# Design review: an antibody Fv against a PepSY-like protein

The target is a putative beta-lactamase-inhibitor-like PepSY-like domain-containing protein from Pricia antarctica.

Target sequence: MNARTMLKYGLASMLYKAVSWKQKLPCRAVIKSFNKKFPKAKYTSWQRMAGTVWEAAFLWQDKEHTALFDESGLWLETHTYMPLGNVPIAVRESFRNENTPEALVKVFQLKTPQGTYYEFQIYKGQDPLKMGYDAQGKRIENSIL

Starting Fv, numbered sequentially along each chain: VH: QVQLVQSGAEVKKPGSSVKVSCKASGGKRSMFTISWVRQAPGQGLEWMGWIIFENGKTNYAQKFQGRVIITADESSNTAYMELNSLKSEDTAVYYCAKRGAQDRDPYTGGWGEMKEIWGQGTMVTVSS VL: DIVLTQTPLSLPVSLGDQASISCRSSQSVLDSEGNTRLHWYLQKPGQSPKLLIYKVSNRASGVPDRFSGSGSGTDFTLKISRVEAEDLGVYFCSQDLYSSPNTFGAGTKLELK

Predicted structure:
């Protein structure tokens, strides 16, 4: 991944801050769980979220991911950046029935223990909004996102 | 906590330009917009424009169209407002404001609330 | 542009009073999602504005429940049930309807008698 691509997609910003924060890593249980789930992940950076949750940002299988773990090492969720063309056609159609293409900023695949969803990040005027769909294109509640 | 820190006060001559910076510290992956609002001494608030930080899309108030340029530099996490062809009536405090979604809490969700924070303001004085 | 007209422009009060501030818009601020995009800000002396109420009636985080917003159509009201010293300052209404430039009311100064 070249520097321009990393800066464009925000990965370089996360890697830069990880280098600046070298002293903040999760406990061994979290790291072991991460390495088991995402073997050969590259450029991994960690950030503590609110409460007891850790976030990893990393490159894996040539895709940008973030994954959340609790302090015990339990995997909570993974977001994977996804070009719109890689989103299932039923989901793309559902989104376009509700929105114009110009509103779209980013799409992520969200994986949780309960299922796989697609998160669209859009703007209406100056307001950021999130919209989610299951793999069949059915709209889901924002609380899942 | 995310904070917005603006560049320091400036004294400018009529006809010149000013570029005010607005750096967001903390906060990541958040979708957000930076708005610029000014307040002349003893006056109310005047919206100048906004920028979507991620893609650089802007919207300008008609009054400032052609004189204002709002930009974002993702690598430094900084937005800029440049106002050209300054006049004495441009003397004001210039504010940046960030509006964005809160980071999700995986236990409670935490989405949907509008959150907005303001920088400390930058005094720009235009005098001969 | 959508003009917001605030009344009164100055509101002298005693601590403990109820205060009421009106904002009237020159046209609808209802968006296509059914949200009425009318907001309230407080600017204390020497400080930046701070969001108080958004979308008519929703309190921003950390705003005490003595503040309430109401209204419909083009007429909106901010109420303070019991004014405290920390509530003094200038109140602005604002609209940010997508199809129009953002605008602010002229402000209402809440001050001690």
């Amino acid at each position: 991944m070249n520097a321009r691509t990393m800066l464009k997609y925000g990965l370089a910003s996360m890697l830069y801050k990880a280098v600046s924060w070298k002293q903040k890593l999760p406990c061994r249980a979290v790291i072991k769980s991460f390495n088991k789930k995402f073997p050969k992940a590259k450029y991994t950076s960690w950030q503590r979220m609110a409460g007891t949750v850790w976030e990893a940002a990393f490159l894996w299988q040539d895709k940008e991911h973030t994954a959340l773990f609790d302090e015990s090492g339990l995997w909570l969720e993974t977001h994977t950046y996804m070009p719109l063309g890689n989103v299932p056609i039923a989901v793309r159609e559902s989104f376009r029935n509700e929105n114009t293409p110009e509103a779209l900023v980013k799409v992520f695949q969200l994986k949780t223990p309960q299922g796989t969803y697609y998160e669209f990040q859009i703007y209406k005027g100056q307001d950021p909004l999130k919209m989610g769909y299951d793999a069949q294109g059915k709209r889901i509640e924002n609380s899942i996102l | 906590q995310v904070q917005l820190v603006q560049s320091g006060a400036e004294v400018k001559k009529p006809g010149s330009s000013v570029k005010v910076s607005c750096k967001a510290s903390g906060g990541k992956r958040s979708m957000f917009t930076i708005s610029w609002v000014r307040q002349a001494p003893g006056q109310g608030l005047e919206w100048m424009g906004w920028i979507i930080f991620e893609n650089g899309k802007t919207n300008y108030a008609q009054k400032f169209q052609g004189r204002v340029i709002i930009t974002a530099d993702e690598s430094s996490n900084t937005a800029y407002m440049e106002l050209n062809s300054l006049k004495s009536e441009d003397t004001a405090v210039y504010y940046c404001a960030k509006r964005g979604a809160q980071d999700r809490d995986p236990y409670t969700g935490g989405w949907g609330e509008m959150k907005e924070i303001w920088g400390q303001g930058t005094m720009v004085t235009v005098s001969s | 542009d959508i003009v917001l007209t605030q009344t009164p422009l100055s509101l002298p009060v005693s601590l403990g009073d109820q205060a009421s501030i009106s904002c009237r818009s020159s046209q609808s601020v209802l968006d296509s999602e059914g949200n009425t995009r009318l907001h309230w800000y407080l600017q204390k002396p020497g400080q930046s504005p701070k969001l108080l109420i958004y979308k008519v009636s929703n309190r921003a985080s950390g705003v005490p429940d003595r503040f309430s917003g109401s209204g419909s159509g083009t007429d909106f009201t901010l109420k303070i049930s019991r004014v405290e010293a920390e509530d003094l300052g200038v109140y602005f209404c604002s609209q940010d309807l997508y199809s129009s430039p953002n605008t602010f009311g002229a402000g209402t100064k809440l001050e001690l008698k």

However plausible, the structures and binding effects described here are computed, not measured.

## Polar contacts at target Glu77 and the Lys124–Asp127 turn

Candidate 1 makes two light-chain changes, Glu33Asn in CDR1 and Asp96Leu in CDR3. Glu33 forms a salt bridge with target Lys124, while Asp96 sits near the like charge of target Asp127. Predicted affinity is essentially unchanged, and the starting design remains the best design so far. In a shifted pose, Asn33 hydrogen-bonds to Lys124 and Leu96 grazes target Gln126. Losing an attraction may offset relieving a repulsion, but the effects cannot be separated here.

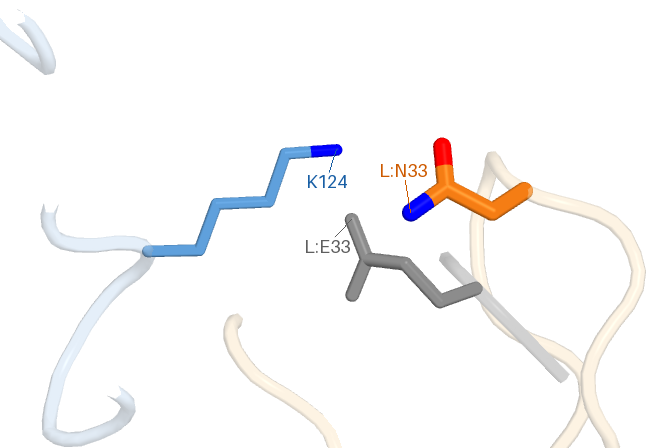
Light Glu33Asn beside target Lys124, with the old side chain gray, the new one orange and target residues blue. The close-ups each come from a single predicted structure, whose polar contacts are dashed; some don't hold up in repeat predictions, and the text doesn't count them.

Candidate 2 changes heavy CDR3 with Arg104Lys. The arginine pairs with target Glu77 and rests against target Leu145. The ranking hardly moves. The Fv repositions, and the lysine only brushes target Arg139 and Asn142. Keeping the positive charge does not keep the salt bridge, which appears dispensable in this design.

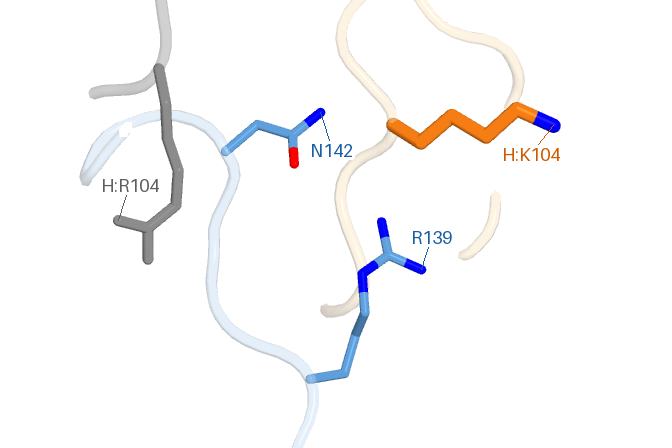
Heavy Arg104Lys near target Arg139 and Asn142, with the old binder overlaid on the new pose.

In candidate 3, heavy Ser35Tyr replaces a small CDR1 residue that hydrogen-bonds to target Gln126. Modelled binding stays level. The ring makes little contact with Gln126, and heavy Thr33, Trp50 and Arg99 lose packing against the turn as the Fv moves. Heavy Arg29 gains contacts with target His79 and Glu119, which may compensate.

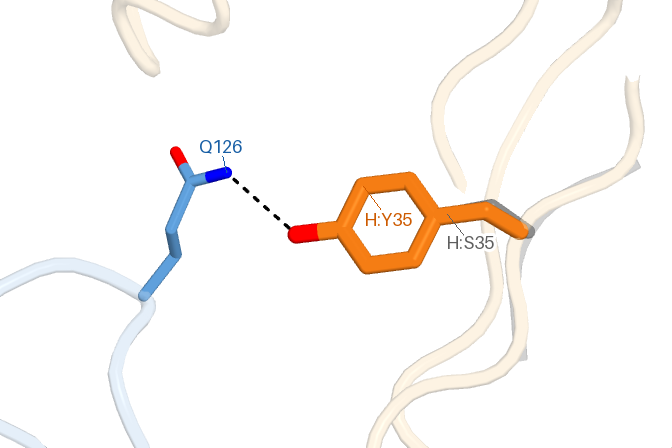
Heavy Ser35Tyr and target Gln126, with the old binder overlaid on the new pose.

Light Arg37Asn, candidate 4, alters a CDR1 residue that forms a salt bridge with target Asp127. It ranks alongside the starting design. The shorter, neutral asparagine finds no lasting partner, and heavy Met31 leaves target Lys130. The adjusted pose lets heavy Arg29 reach target Glu77 and His79, so one ion pair may be standing in for another.

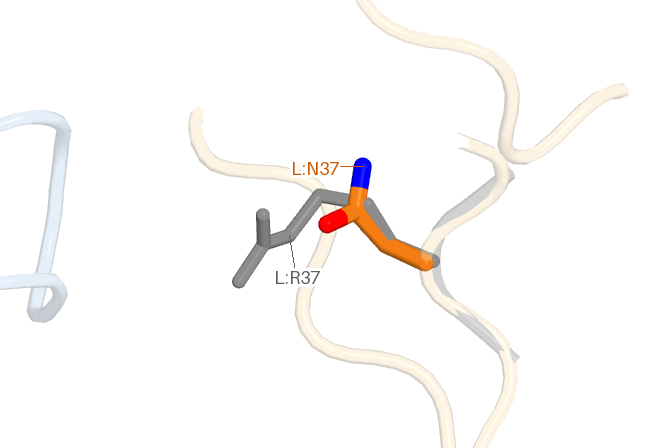
Light Arg37Asn with the old binder overlaid on the new pose and no target residue near enough to draw.

## Heavy CDR1, heavy CDR3 and the light-chain loops

Candidate 5 combines heavy Arg29Tyr and Met31Ile in CDR1. Arg29 touches target Thr66, and Met31 lies across target Gln121, Ile122, Tyr123, Pro128 and Lys130. Predicted affinity decreases. Tyr29 keeps Thr66 and adds target Phe108 and a backbone hydrogen bond to Gln121, but Ile31 no longer reaches Ile122 or Lys130. A short, branched side chain may cover this surface less well than flexible methionine, although neither change is tested alone.

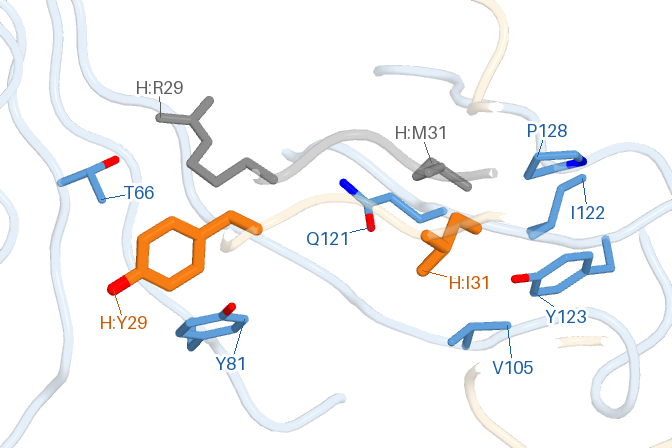
Heavy Met31Ile and Arg29Tyr among target Thr66, Tyr81, Val105, Gln121, Ile122, Tyr123 and Pro128.

Candidate 6 exchanges an aromatic residue in each CDR3, through heavy Trp111Thr and light Tyr98His. Trp111 leans on target Lys130, and Tyr98 on target Lys124. No clear difference in binding is predicted. Thr111 is out of contact, while His98 covers Lys124 and target Gly125. As the Fv resettles, heavy Gln102 and Asp103 engage target Pro128 through Lys130, perhaps making up for the missing indole.

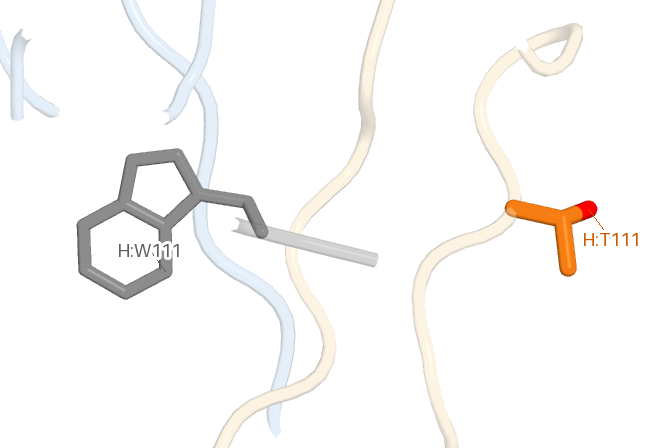
Heavy Trp111Thr with the old binder overlaid on the new pose and no target residue near enough to draw.

Candidate 7 carries light Tyr98Leu alone, replacing the ring that lies against target Lys124. Its rank is about that of the starting design. Leucine settles against target Gly125 instead, and heavy Lys28 and Arg29 pick up target Ala57 and His79, respectively. Position 98 does not seem to need an aromatic side chain.

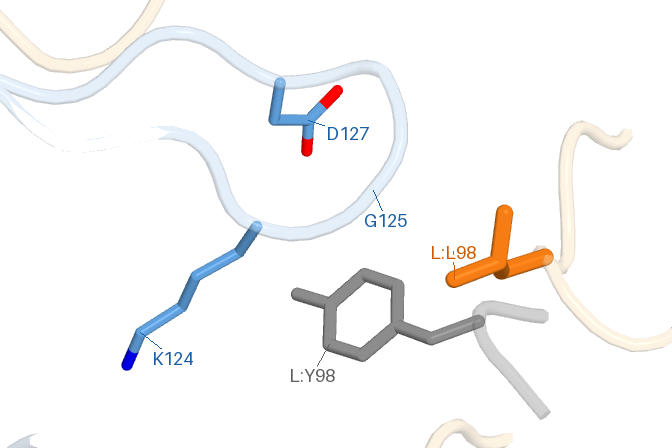
Light Tyr98Leu beside target Lys124, Gly125 and Asp127.

Candidate 8 pairs heavy Arg104Lys with light Glu33Gln, changing the salt-bridge partners of target Glu77 and Lys124. Predicted affinity holds steady. With the pose displaced, Lys104 has no consistent contact and Gln33 hydrogen-bonds to Lys124. As with asparagine in candidate 1, a neutral amide seems an adequate partner for that lysine.

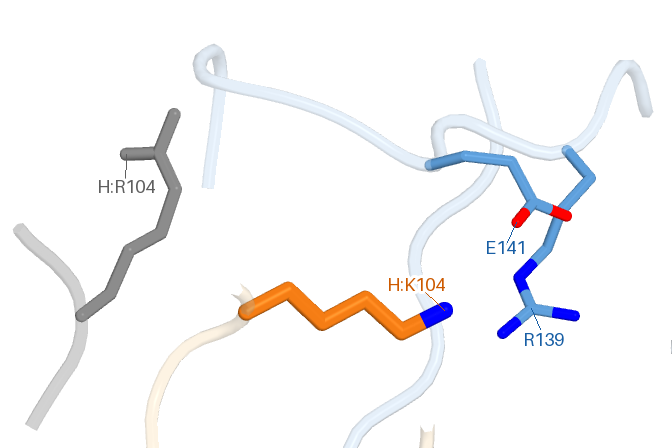
Heavy Arg104Lys near target Arg139 and Glu141, with the old binder overlaid on the new pose.

Candidate 9 joins heavy Arg29Tyr to heavy Gly100Val in CDR3. Arg29 contacts target Thr66, while Gly100 just grazes target Pro128. The pair is predicted to improve binding, and both changes carry forward in the new best design so far. Direct contacts do not explain this: Tyr29 stays off the target and Val100 still only grazes Pro128. The Fv does move, giving up the salt bridge from heavy Glu54 to target Lys106, while heavy Trp111 and Glu113 gain backbone hydrogen bonds with target Ser143. Valine has less backbone freedom than glycine and may favor this loop shape, but the gain belongs to the pair.

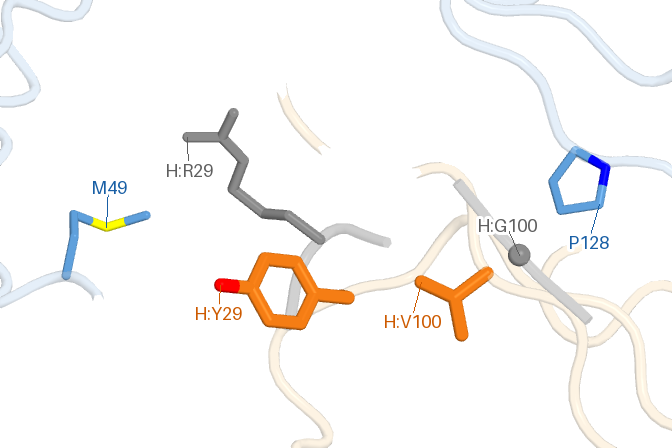
Heavy Arg29Tyr and Gly100Val with target Met49 and Pro128, the old binder overlaid on the new pose.

On that background, candidate 10 adds light Arg59Pro in CDR2 and light Tyr98Lys. Arg59 has only a glancing contact with target Ile144, as Tyr98 now does with target Gly125. It ranks level with candidate 9, and neither change is kept. Pro59 remains marginal, Lys98 lies along target Lys124 and Gly125, and heavy Ser35 loses its hydrogen bond to target Gln126. Both changed positions appear tolerant.

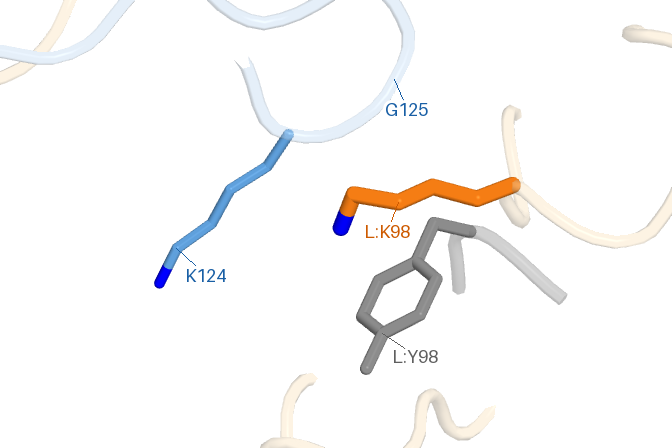
Light Tyr98Lys beside target Lys124 and Gly125.

## The heavy chain around target Tyr123, Gln126 and Lys130

Candidate 11 is heavy Phe32Leu, at a CDR1 position that makes a backbone hydrogen bond to target Tyr123. Predicted affinity decreases sharply. Leu32 scarcely meets Tyr123. The Fv slides, restoring the pairing of heavy Glu54 with target Lys106 but breaking the links from heavy Ser35, Asp103 and Arg104 to target Gln126, Lys130 and Glu77, respectively. Leucine offers the same backbone atoms, so the phenyl ring probably matters by holding the loop in shape.

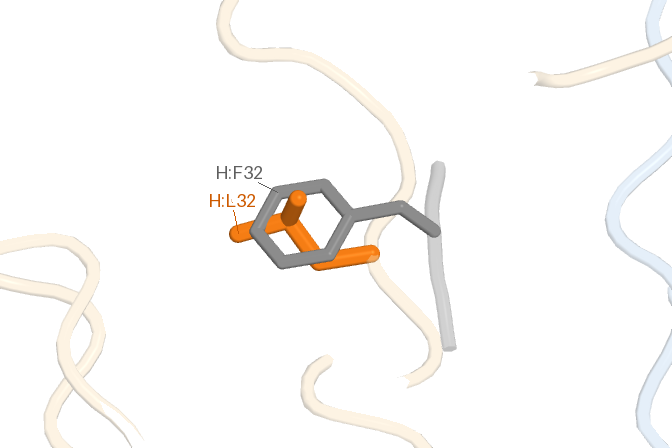
Heavy Phe32Leu with the old binder overlaid on the new pose and no target residue near enough to draw.

Candidate 12 introduces heavy Tyr29Ile and Thr33Ile. Tyr29 has no stable contact, whereas Thr33 sits against target Gln126 and hydrogen-bonds to its backbone. This design ranks far worse than candidate 9. Ile29 also stays clear of the target. Ile33 touches Gln126 and target Tyr123 but has no hydroxyl for the hydrogen bond, and heavy Ser35, Trp50 and Arg99 lose contacts with the turn, despite new light-chain contacts there. The missing hydroxyl is the likelier cause, though an indirect effect of position 29 is possible.

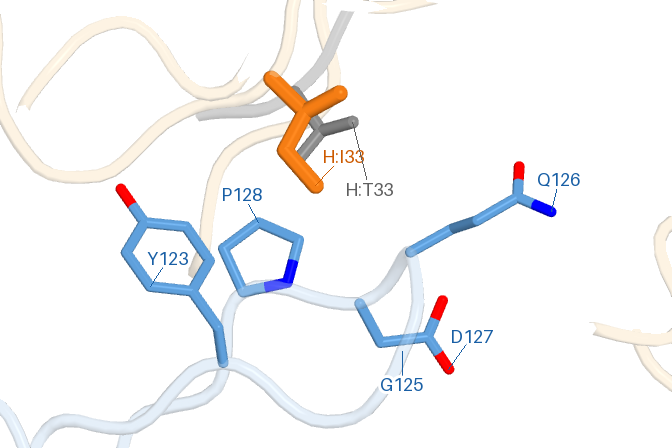
Heavy Thr33Ile among target Tyr123, Gly125, Gln126, Asp127 and Pro128.

Heavy Trp50Leu in CDR2 and heavy Gln102Trp in CDR3 make up candidate 13. Trp50 covers target Gly125 and Gln126, and Gln102 skims target Lys130 and Leu145. Together they are predicted to impair binding. Leu50 falls out of contact, Trp102 only brushes Lys130, and heavy Thr33 and Ser35 release Gln126 as the pose drifts. The broad indole at position 50 may be what seats the turn against its polar partners, although the added bulk at 102 could also contribute.

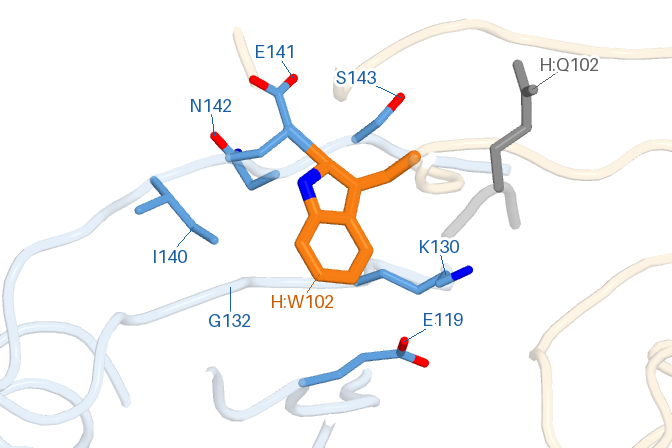
Heavy Gln102Trp near target Glu119, Lys130, Gly132 and Ile140 through Ser143, with the old binder overlaid on the new pose.

Candidate 14 combines heavy Trp50Asn and Arg104Ser. Trp50 rests on target Gly125 and Gln126, while Arg104 pairs with target Glu77 and touches target Leu110. It ranks much worse, and the Fv docks differently. Asn50 hydrogen-bonds to Gln126, and Ser104 makes a backbone hydrogen bond with target Lys130. The Glu77 salt bridge was expendable in the starting design, so suspicion again falls on the loss of Trp50, without being confirmed.

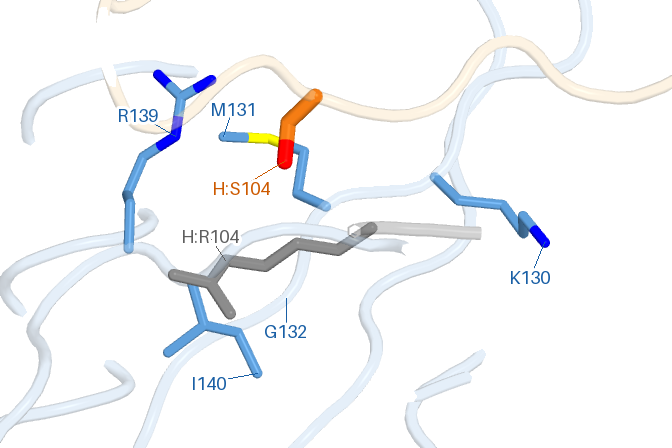
Heavy Arg104Ser near target Lys130, Met131, Gly132, Arg139 and Ile140, with the old binder overlaid on the new pose.

Candidate 15 makes heavy Thr33Asn and Trp111Leu. Thr33 hydrogen-bonds to the backbone of target Gln126. In the best design so far, Trp111 nestles among target Leu110, Tyr117, Glu119, Lys130, Gly132 and Ile140, with hydrogen bonds to Glu119 and the target's Ser143 backbone. The result is a large decrease in predicted affinity. The Fv adopts another orientation, leaving Asn33 against target Tyr123 and Leu111 against target Leu129. Either change could be responsible. Trp111 was replaceable in candidate 6, but it had little contact to lose then.

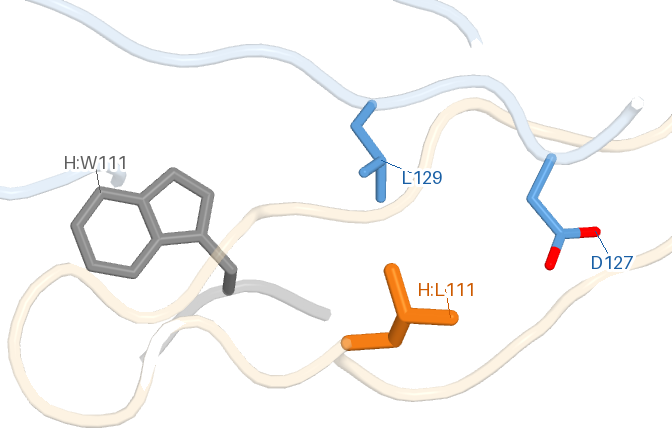
Heavy Trp111Leu near target Asp127 and Leu129, with the old binder overlaid on the new pose.

## The light chain beside target Asp127

Candidate 16 makes the single change light Asp96Ser, at the carboxylate close to target Asp127. Predicted affinity increases, and this becomes the best design so far. Ser96 has no persistent target contact, but heavy Thr33, Pro106 and Glu113 gain packing against target Tyr123, Glu77 and Ser143, respectively. Relief of charge repulsion probably lets the interface settle. Leucine also removed the charge in candidate 1 without a gain, so size, the accompanying change or the earlier background may matter too.

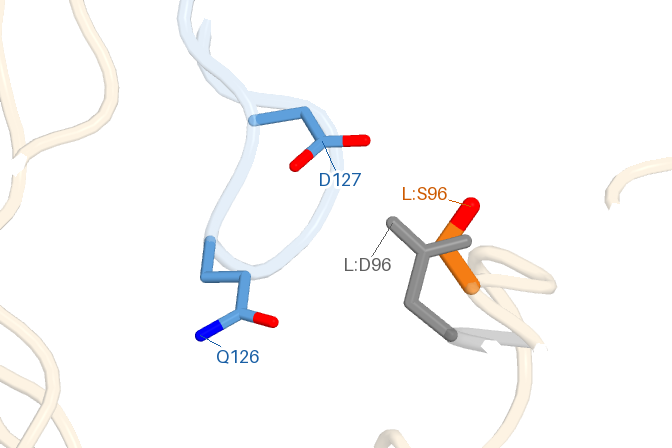
Light Asp96Ser beside target Gln126 and Asp127.

Candidate 17 adds light Arg37Ile and Tyr98Ile. Arg37 forms a salt bridge with target Asp127, and Tyr98 now lies against both Asp127 and target Lys124. It ranks worse than candidate 16. Ile37 loses touch with the target, and Ile98 contacts Lys124 and target Gly125. Heavy Trp111 reaches target Met131, but the new packing of heavy Thr33 and Pro106 disappears, as does heavy Gly112's hydrogen bond to target Asn142. Each position tolerated substitution earlier, so the cost may come from stripping both partners from Asp127 at once, or from the changed background.

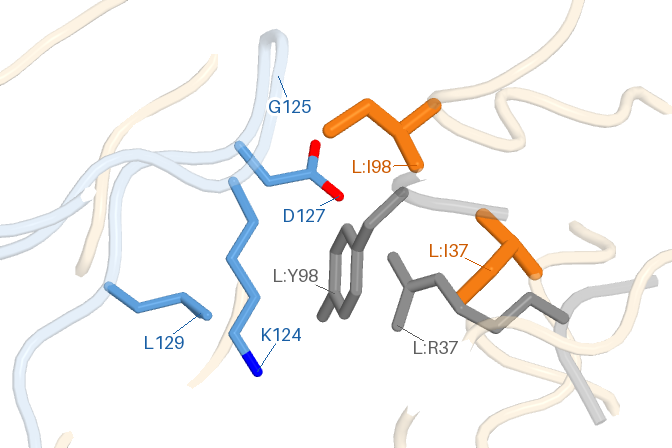
Light Tyr98Ile and Arg37Ile with target Lys124, Gly125, Asp127 and Leu129.

## The interface as a whole

The best design overall is candidate 16, carrying heavy Arg29Tyr, heavy Gly100Val and light Asp96Ser. It ranks far better than the start, and its interface is predicted with confidence.

Final sequence: VH: QVQLVQSGAEVKKPGSSVKVSCKASGGKYSMFTISWVRQAPGQGLEWMGWIIFENGKTNYAQKFQGRVIITADESSNTAYMELNSLKSEDTAVYYCAKRVAQDRDPYTGGWGEMKEIWGQGTMVTVSS VL: DIVLTQTPLSLPVSLGDQASISCRSSQSVLDSEGNTRLHWYLQKPGQSPKLLIYKVSNRASGVPDRFSGSGSGTDFTLKISRVEAEDLGVYFCSQSLYSSPNTFGAGTKLELK

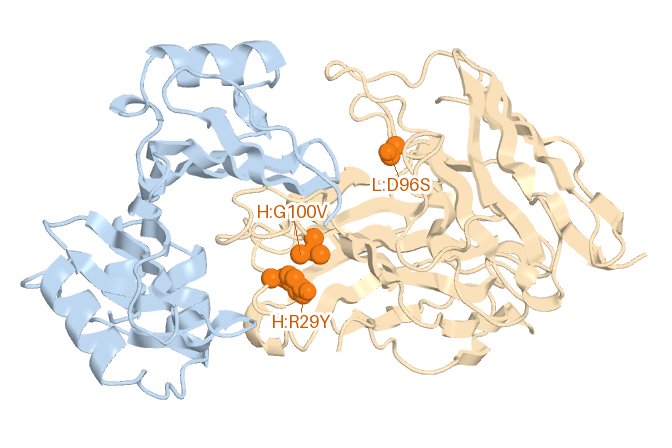
The final complex, with the target pale blue, the binder pale orange and the side chains that differ from the start as orange spheres.

The predictions favor a binder that holds the target's Tyr123–Asp127 stretch, centered on Gln126. That means keeping the ring of heavy Phe32, the only residue shown by a single change to be costly to replace. Paired changes also support a small hydroxyl side chain at heavy 33, a broad aromatic at heavy 50 and flexible methionine at heavy 31. Heavy Ser35, heavy Arg99 and light Asn102 complete the surroundings of Gln126, though Ser35 is replaceable in the starting design.

Heavy CDR3 supplies a second anchor in the model, with Trp111 against the target's strands near Glu119 and Lys130 and backbone hydrogen bonds to target Asn142 and Ser143. This backbone pairing arrives with heavy Val100 and Tyr29, which are best kept together.

Near target Asp127, the predictions favor a small neutral residue at light 96, with the positive charges of light Arg37 and heavy Arg99 retained. Light 33, light 98 and heavy 104 tolerate some substitutions, but none brings a gain. Avoid an acid beside Asp127, replacing both light Arg37 and Tyr98 with aliphatic residues, and shrinking the heavy-chain aromatics at 32, 50 or, once it is seated, 111.